User: A histidine sits beside a proline in a loop of my target, a blue (type 1) copper domain-containing protein from Halobacteria. How does my 63-residue minibinder meet this site?

Target: MAQDNPVSRRTALKLTGAAASTALVAGCSGGNGDGNGNGDSEDGIEIESGADIRFSGQTSSWDGLEPSSIEGESNPTLILTEGEDYTIGWTEGDGSGHNMQIRDDSGEVLDDLTTGEPVEEPDESQILEITANSDMATYRCEPHTGMEGDIQVE

Starting binder: SSLDPEMMAWYFYLYLKENGYKVDEDIKDIILEMIRQNPEAYKELYEKVRPEVIEKRKKRRKR

Predicted complex (target, then binder):
């Protein structure tokens, strides 16, 4: 039998009560996610084969650091060459916890392409080694929905 | 460091899921809005919830 200590059960009751109350009122529709990401990266940025791709993790975006073609771009669309190896990750943060995942078109994390539990201070664990393939659709921070960019594999 | 309401909401949502409550992404967004109205009110709860979620996630991946 799974046994929660009294504090854990009290905690669950507080969160559950809040959620139930709001669900009754909201009717669970019309959440207008502010999807006005004006940074149209429809024109992807070609990334040289073998490049080390690095970001600054900001709660609202992945801001490009390397290569120079993405420097200063928010959530750039990365054009990668199928079959080529890259590294991708983040080396600076904003004090919040972040991780990086490579996901497919369904939003599922591909294979084991995740840096794992979010961390506030990035180290080498936040750099993924990838071989580009056409299943790769996005790079994203798991907790922060605004930290997502597209991957286009040619 | 400053409080991150989206991070807090994410851990609260995971906590509910790990403890068998039926929740979805809409509930996470509602929790997020509650926290944004007064993040400090949820700080103590967050500090208790976060370690439990992390621990449970590690146990689920052990073999």
């Amino acid at each position: 039998m799974a046994q929660d200590n009294p504090v854990s059960r009290r905690t669950a009751l507080k969160l559950t009560g809040a959620a139930a109350s709001t669900a009754l009122v909201a009717g669970c529709s019309g959440g207008n996610g502010d999807g006005n990401g004006n940074g149209d990266s429809e024109d992807g940025i070609e990334i040289e084969s073998g490049a080390d791709i690095r970001f600054s993790g900001q709660t609202s975006s992945w801001d490009g650091l390397e290569p120079s073609s993405i420097e200063g771009e928010s959530n750039p669309t990365l054009i990668l060459t199928e079959g080529e190896d890259y590294t991708i990750g983040w080396t600076e943060g904003d004090g919040s916890g972040h991780n990086m995942q490579i996901r497919d078109d369904s939003g599922e994390v591909l294979d084991d392409l995740t840096t794992g539990e979010p961390v506030e201070e990035p180290d080498e664990s936040q750099i993924l080694e990838i071989t580009a393939n056409s299943d790769m659709a996005t790079y994203r921070c798991e907790p922060h929905t605004g930290m997502e960019g597209d991957i286009q594999v040619e | 460091s400053s409080l991150d309401p989206e991070m807090m909401a994410w851990y609260f949502y995971l906590y509910l899921k790990e403890n068998g409550y039926k929740v979805d992404e809409d509930i996470k967004d509602i929790i997020l809005e509650m926290i944004r109205q007064n993040p400090e009110a949820y700080k103590e709860l967050y500090e208790k919830v976060r370690p439990e979620v992390i621990e449970k996630r590690k146990k689920r991946r052990k073999r």

Advisor: The structures and binding effects described here are all computed predictions, not laboratory measurements. That histidine, target His144, hydrogen-bonds to binder Asp4 and lies against binder Glu6, while binder Met7 and Trp10 rest on the neighbouring Pro143. Binder Phe12, Leu16 and Leu45 gather around Leu15 in a target helix, and binder Arg57 forms salt bridges with target Glu117 and Glu142. This design is the first baseline.

User: Does Y15L/L16R/M34W strengthen the binder's hold on the target?

Advisor: No, predicted binding gets far weaker. Binder Tyr15 and Leu16 in helix 1 and Met34 in helix 2 originally touch target Thr11, Leu15 and Ala18, respectively. The variant cannot be placed reliably, so there are no new contacts to show which substitution does the harm.

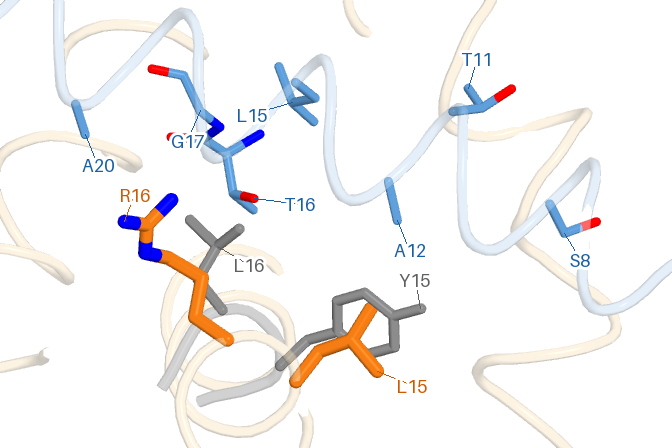
L16R and Y15L near target Thr11, Ala12 and Leu15, with old side chains gray, new ones orange and target residues blue. Here and below, any dashes link polar atoms that lie close in one sampled model; the text goes by what most predictions agree on, which may be fewer bonds.

User: Is D4S/N19E neutral as far as binding goes?

Advisor: No, it is predicted to be detrimental. Binder Asp4, in a loop, hydrogen-bonds to target Ser96 and His144, whereas serine bonds to target Glu120 in a shifted pose. Binder Glu6 also lets go of target Thr145. Position 19 in helix 1 has little contact either way, though its share cannot be separated out.

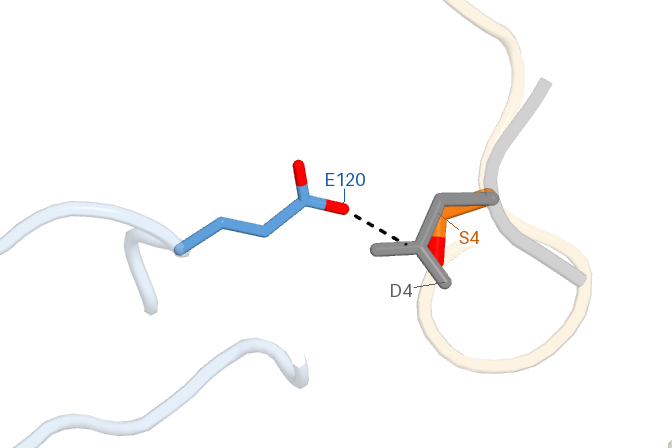
D4S near target Glu120, with the old binder overlaid on the new pose.

User: What would you expect L16E to do to binding strength, if anything?

Advisor: Probably nothing, so the baseline stays. Binder Leu16 rests on target Leu15, while glutamate only grazes target Ser8 and Thr11. The binder shifts and gives up some other packing on the target helix, so the contacts don't explain the tolerance.

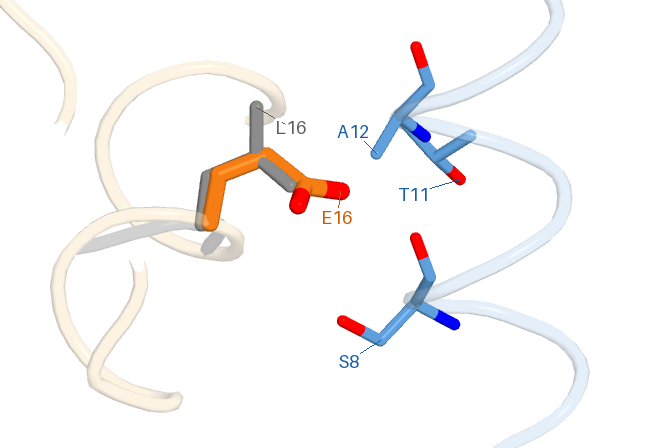
L16E near target Ser8, Thr11 and Ala12, with the old binder overlaid on the new pose.

User: Predict the consequence of I31L for target engagement.

Advisor: Stronger engagement is expected, and I31L joins the baseline. Binder Ile31 in helix 2 has no lasting target contact, while leucine brushes target Leu15 and Ala19. Binder Lys28 also gains a hydrogen bond to the backbone of target Pro143. Moving the side chain's branch outward may let helix 2 settle better.

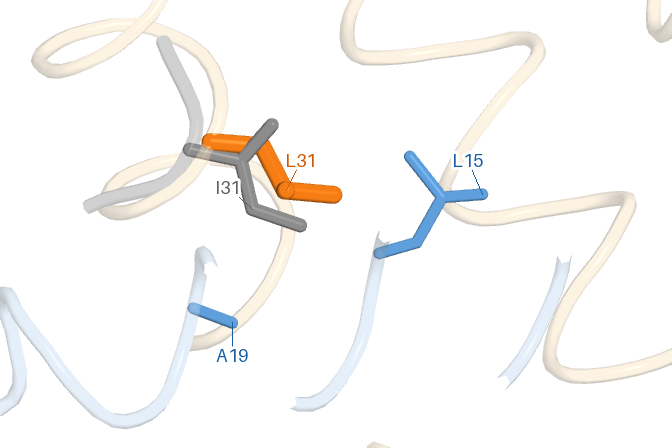
I31L beside target Leu15 and Ala19.

User: Is the D4Q variant an improvement over the baseline?

Advisor: No, it is a predicted step backward. Glutamine leans on target Ser96 but lacks aspartate's hydrogen bonds to Ser96 and His144, and binder Glu6 again loses its bonding to target Thr145. A short, charged side chain seems to position this end of the binder better than a longer, neutral one.

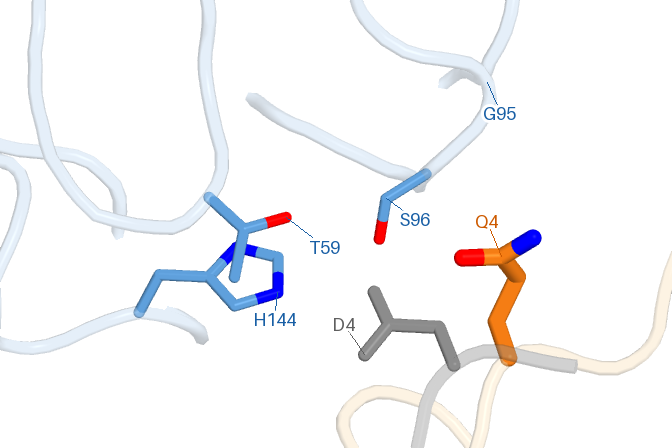
D4Q among target Thr59, Gly95, Ser96 and His144.

User: Does E6N/E52Y tighten the binder's grip?

Advisor: No, modelled binding becomes much weaker. Binder Glu6 in helix 1 hydrogen-bonds to the backbone and side chain of target Thr145, while the shorter asparagine keeps only the packing on His144. In helix 3, binder position 52 goes from skimming target Asn5 and Ser8 to lying against Asn5 and Pro6. The pose moves, and either substitution could be responsible.

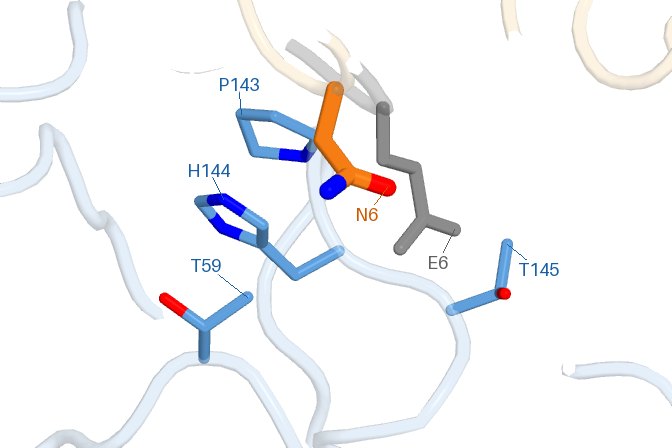
E6N beside target Pro143, His144 and Thr145.

User: Is W10F/Y11A a neutral change?

Advisor: No, it is computed to weaken binding. At binder position 10 in helix 1, the smaller ring keeps target Glu142 and Pro143 but no longer reaches Pro118. Alanine removes binder Tyr11's hydrogen bond to target Glu117. Trimming adjacent aromatics may leave too little surface against these loops.

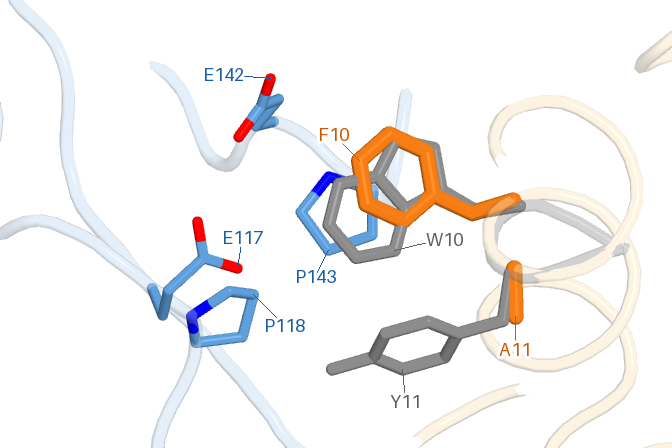
W10F and Y11A facing target Glu117, Pro118, Glu142 and Pro143.

User: What effect, if any, do you expect from Y15S?

Advisor: Weaker binding is expected. Binder Tyr15 hydrogen-bonds to target Ser8 and lies against Ser8 and Thr11. Serine makes no stable contact, and binder Leu16 loses target Leu15 too. A hydroxyl apparently does little here without the ring that carries it to the target helix.

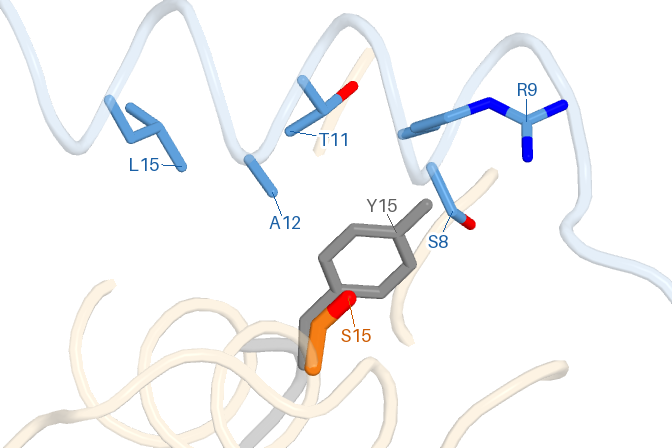
Y15S near target Ser8, Thr11 and Leu15.

User: Predict how D4T/Y15F/E33Y affects engagement.

Advisor: The prediction is far weaker engagement. Binder Thr4 merely grazes target Gly95, giving up aspartate's hydrogen bonds. Binder Phe15 still sits against the target helix but has no hydroxyl for Ser8, and position 33 in helix 2 stays out of contact. The binder shifts, its Glu6 losing the bonds to target Thr145 and its Trp10 leaving Pro118. These losses may add up.

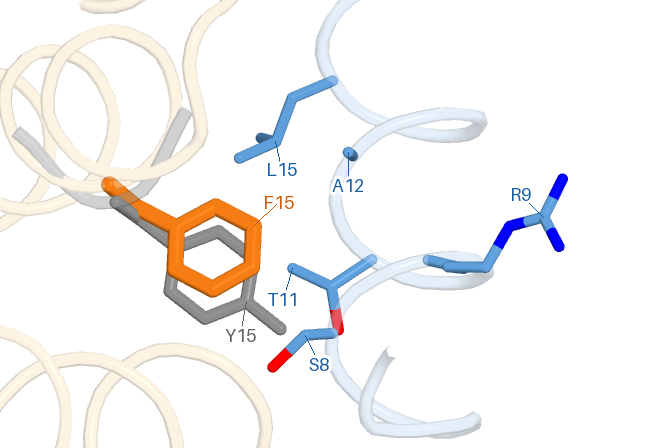
Y15F beside target Ser8, Thr11 and Ala12.

User: Does the F12I/K48E variant improve on the baseline?

Advisor: No, it is modelled as a large step backward. In the baseline, binder Phe12 in helix 1 presses on target Leu15, and binder Lys48 in helix 3 just reaches target Val7. Losing the ring could loosen hydrophobic packing, but no dependable pose emerges to check that against.

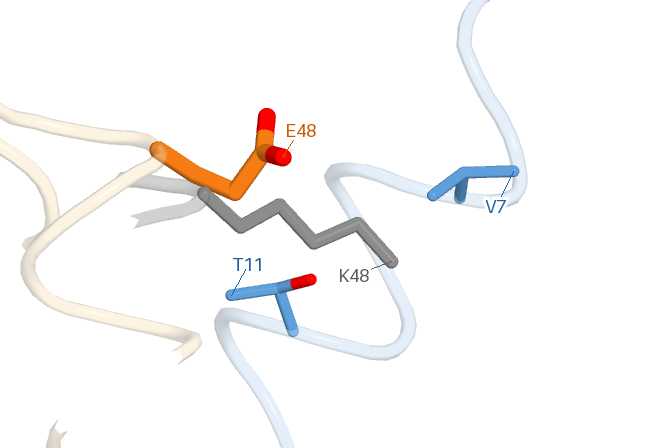
K48E near target Val7 and Thr11, with the variant overlaid on the earlier design's pose.

User: Does L45I strengthen binding?

Advisor: No, predicted binding stays roughly where it was, and leucine is kept. Binder Leu45 in helix 3 touches target Thr11 and Leu15, while isoleucine has no persistent partner. Binder Tyr11 loses its hydrogen bond to target Glu117 as binder Arg57 gains packing there, which may compensate.

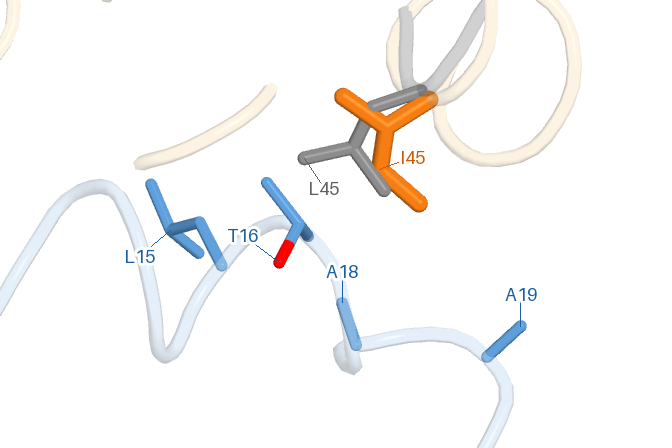
L45I near target Leu15, Thr16, Ala18 and Ala19, with the old binder overlaid on the new pose.

User: Is M7L/I27T/E47L neutral for binding?

Advisor: No, it is predicted to be beneficial, and all three substitutions enter the baseline. Binder Leu7 in helix 1 keeps methionine's contact with target Pro143 but drops Gly97. Binder Thr27 in helix 2 gives up isoleucine's contact with target Ala19, and position 47 in helix 3 remains off the interface. The contacts neither explain the gain nor single out a substitution.

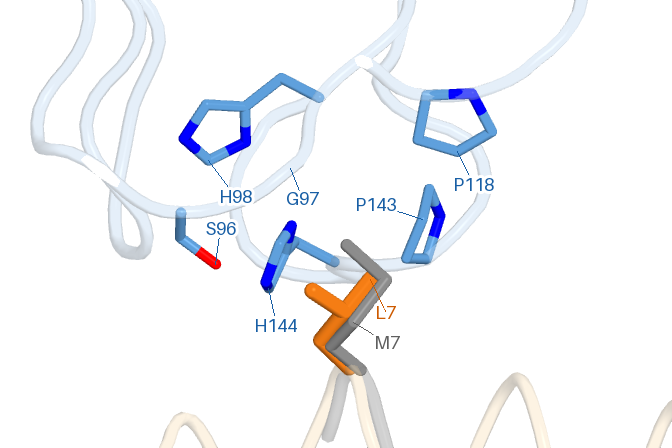
M7L among target Gly97, Pro118, Pro143 and His144.

User: What would you expect W10Y/Y15T/E52H to do to binding?

Advisor: I would expect it to weaken binding. In a shifted pose, binder Tyr10 adds a hydrogen bond to target Glu142 but misses Pro118. Binder Thr15 touches target Leu15 instead of Ser8, Thr11 and Ala12, and binder His52 only skims target Val7. The old Tyr15 and Glu52 hydrogen-bond to target Ser8, so releasing that residue may be part of the cost.

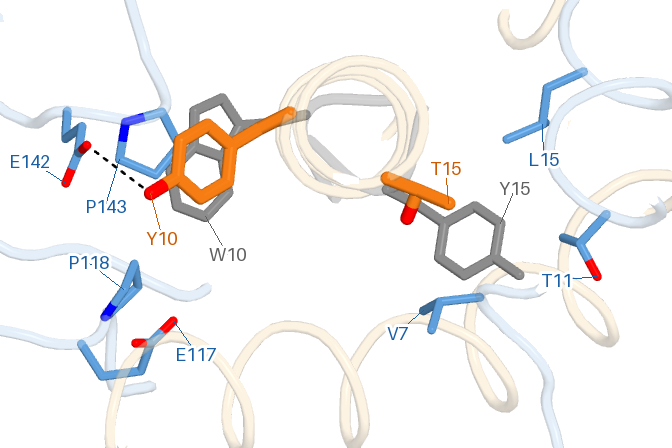
W10Y and Y15T with target Thr11, Leu15, Glu142 and Pro143.

User: Predict the consequence of L7T/L45H for engagement.

Advisor: Much weaker engagement is expected. Binder position 7 trades packing on target Pro143 for a hydrogen bond to His144. Binder position 45 leaves target Thr11 and Leu15 to bond with the backbone of Thr16 and Gly17. Binder Phe12 slides from target Leu15 to Thr16, suggesting that the new polar contacts come with a poorer overall fit.

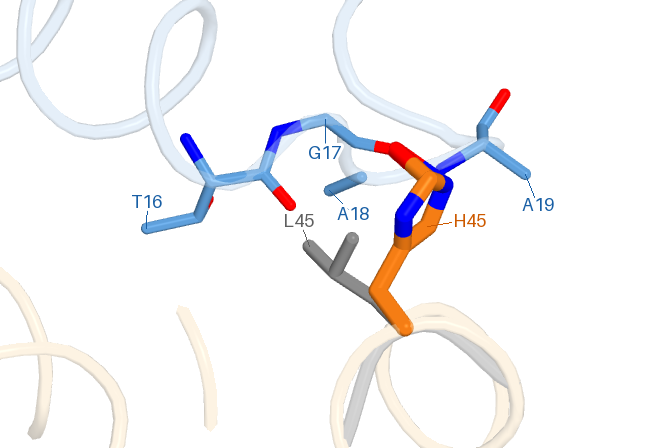
L45H near target Thr16 and Gly17, with the old binder overlaid on the new pose.

User: Is the E6H/I30S variant better than the baseline?

Advisor: No, its computed binding is far poorer. Binder His6 lies against target Thr59 and His144 without glutamate's hydrogen bonds to Thr145. In helix 2, binder position 30 moves from target Thr22 to Ala19, and binder Lys28 loses its bond to target Pro143. As with E6N, losing the carboxylate is a plausible cause, but it is not isolated.

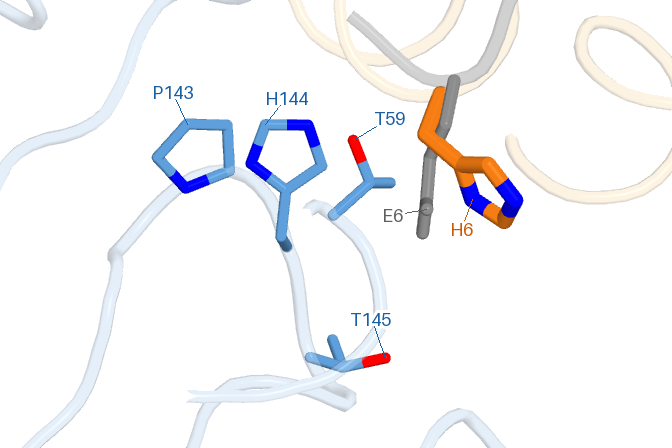
E6H among target Thr59, Pro143, His144 and Thr145.

User: Does W10F/L45E strengthen the hold on the target?

Advisor: Yes, predicted binding strengthens, and both substitutions are kept. Binder Phe10 again retains target Glu142 and Pro143 without Pro118. Binder Glu45 gives up target Leu15 but hydrogen-bonds to Thr11 and forms a salt bridge with Lys14. As the pose shifts, binder Leu31 settles on target Leu15 and binder Arg50 pairs with target Glu120. Matching the lysine's charge is a likely benefit, though neither substitution appears alone.

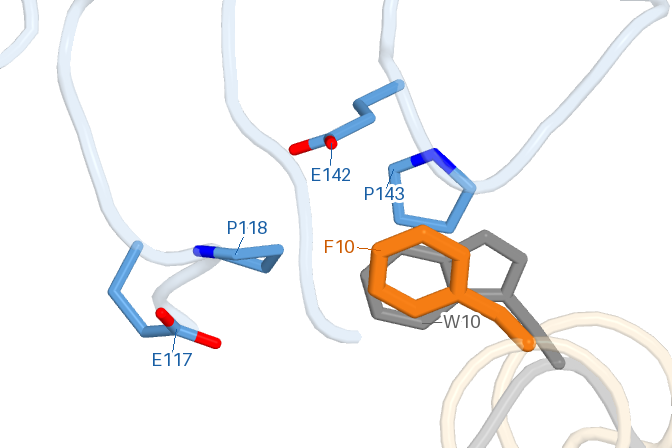
W10F facing target Glu117, Pro118, Glu142 and Pro143.

User: Which design is best overall?

Advisor: The one carrying M7L/W10F/I27T/I31L/L45E/E47L. It is predicted to bind far better than the start, and its interface is modelled with confidence.

Final binder: SSLDPELMAFYFYLYLKENGYKVDEDTKDILLEMIRQNPEAYKEEYLKVRPEVIEKRKKRRKR

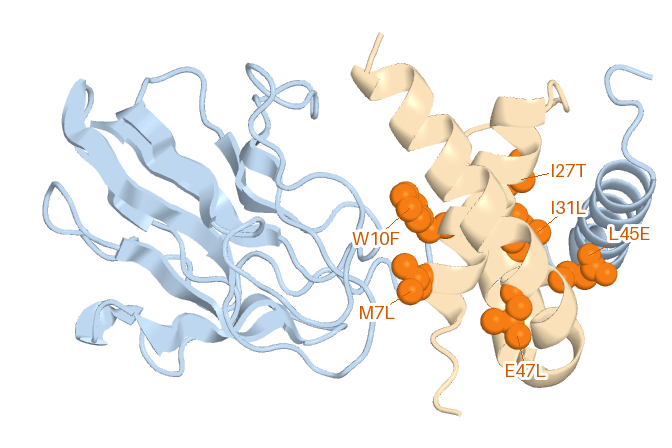
The whole final complex, with the target pale blue, the binder pale orange and side chains that differ from the start as orange spheres.

User: What does this target want from a binder?

Advisor: At the target's loops, the predictions favor a short carboxylate at binder position 4 for Ser96 and His144, and a longer one at position 6 for Thr145. Nonpolar binder Leu7 and Phe10 cover target Pro143.

Along the target helix, they favor binder Tyr15, whose ring and hydroxyl reach target Ser8, and hydrophobic binder Phe12 and Leu31 around target Leu15. The best design also matches charges, with binder Glu45 meeting target Lys14, and binder Arg50, Arg57 and Arg61 facing the acidic target residues Glu117, Glu120 and Glu142.

The predictions argue most directly against replacing binder Asp4 or shrinking Tyr15, since single substitutions there do harm. Replacing binder Glu6 or Phe12, or introducing L7T/L45H, also looks costly, though that evidence comes from combined changes. Binder positions 16 and 45 tolerate some variation. A new hydrogen bond is not enough in itself, because several variants gain one while disturbing established contacts and are predicted to bind less well.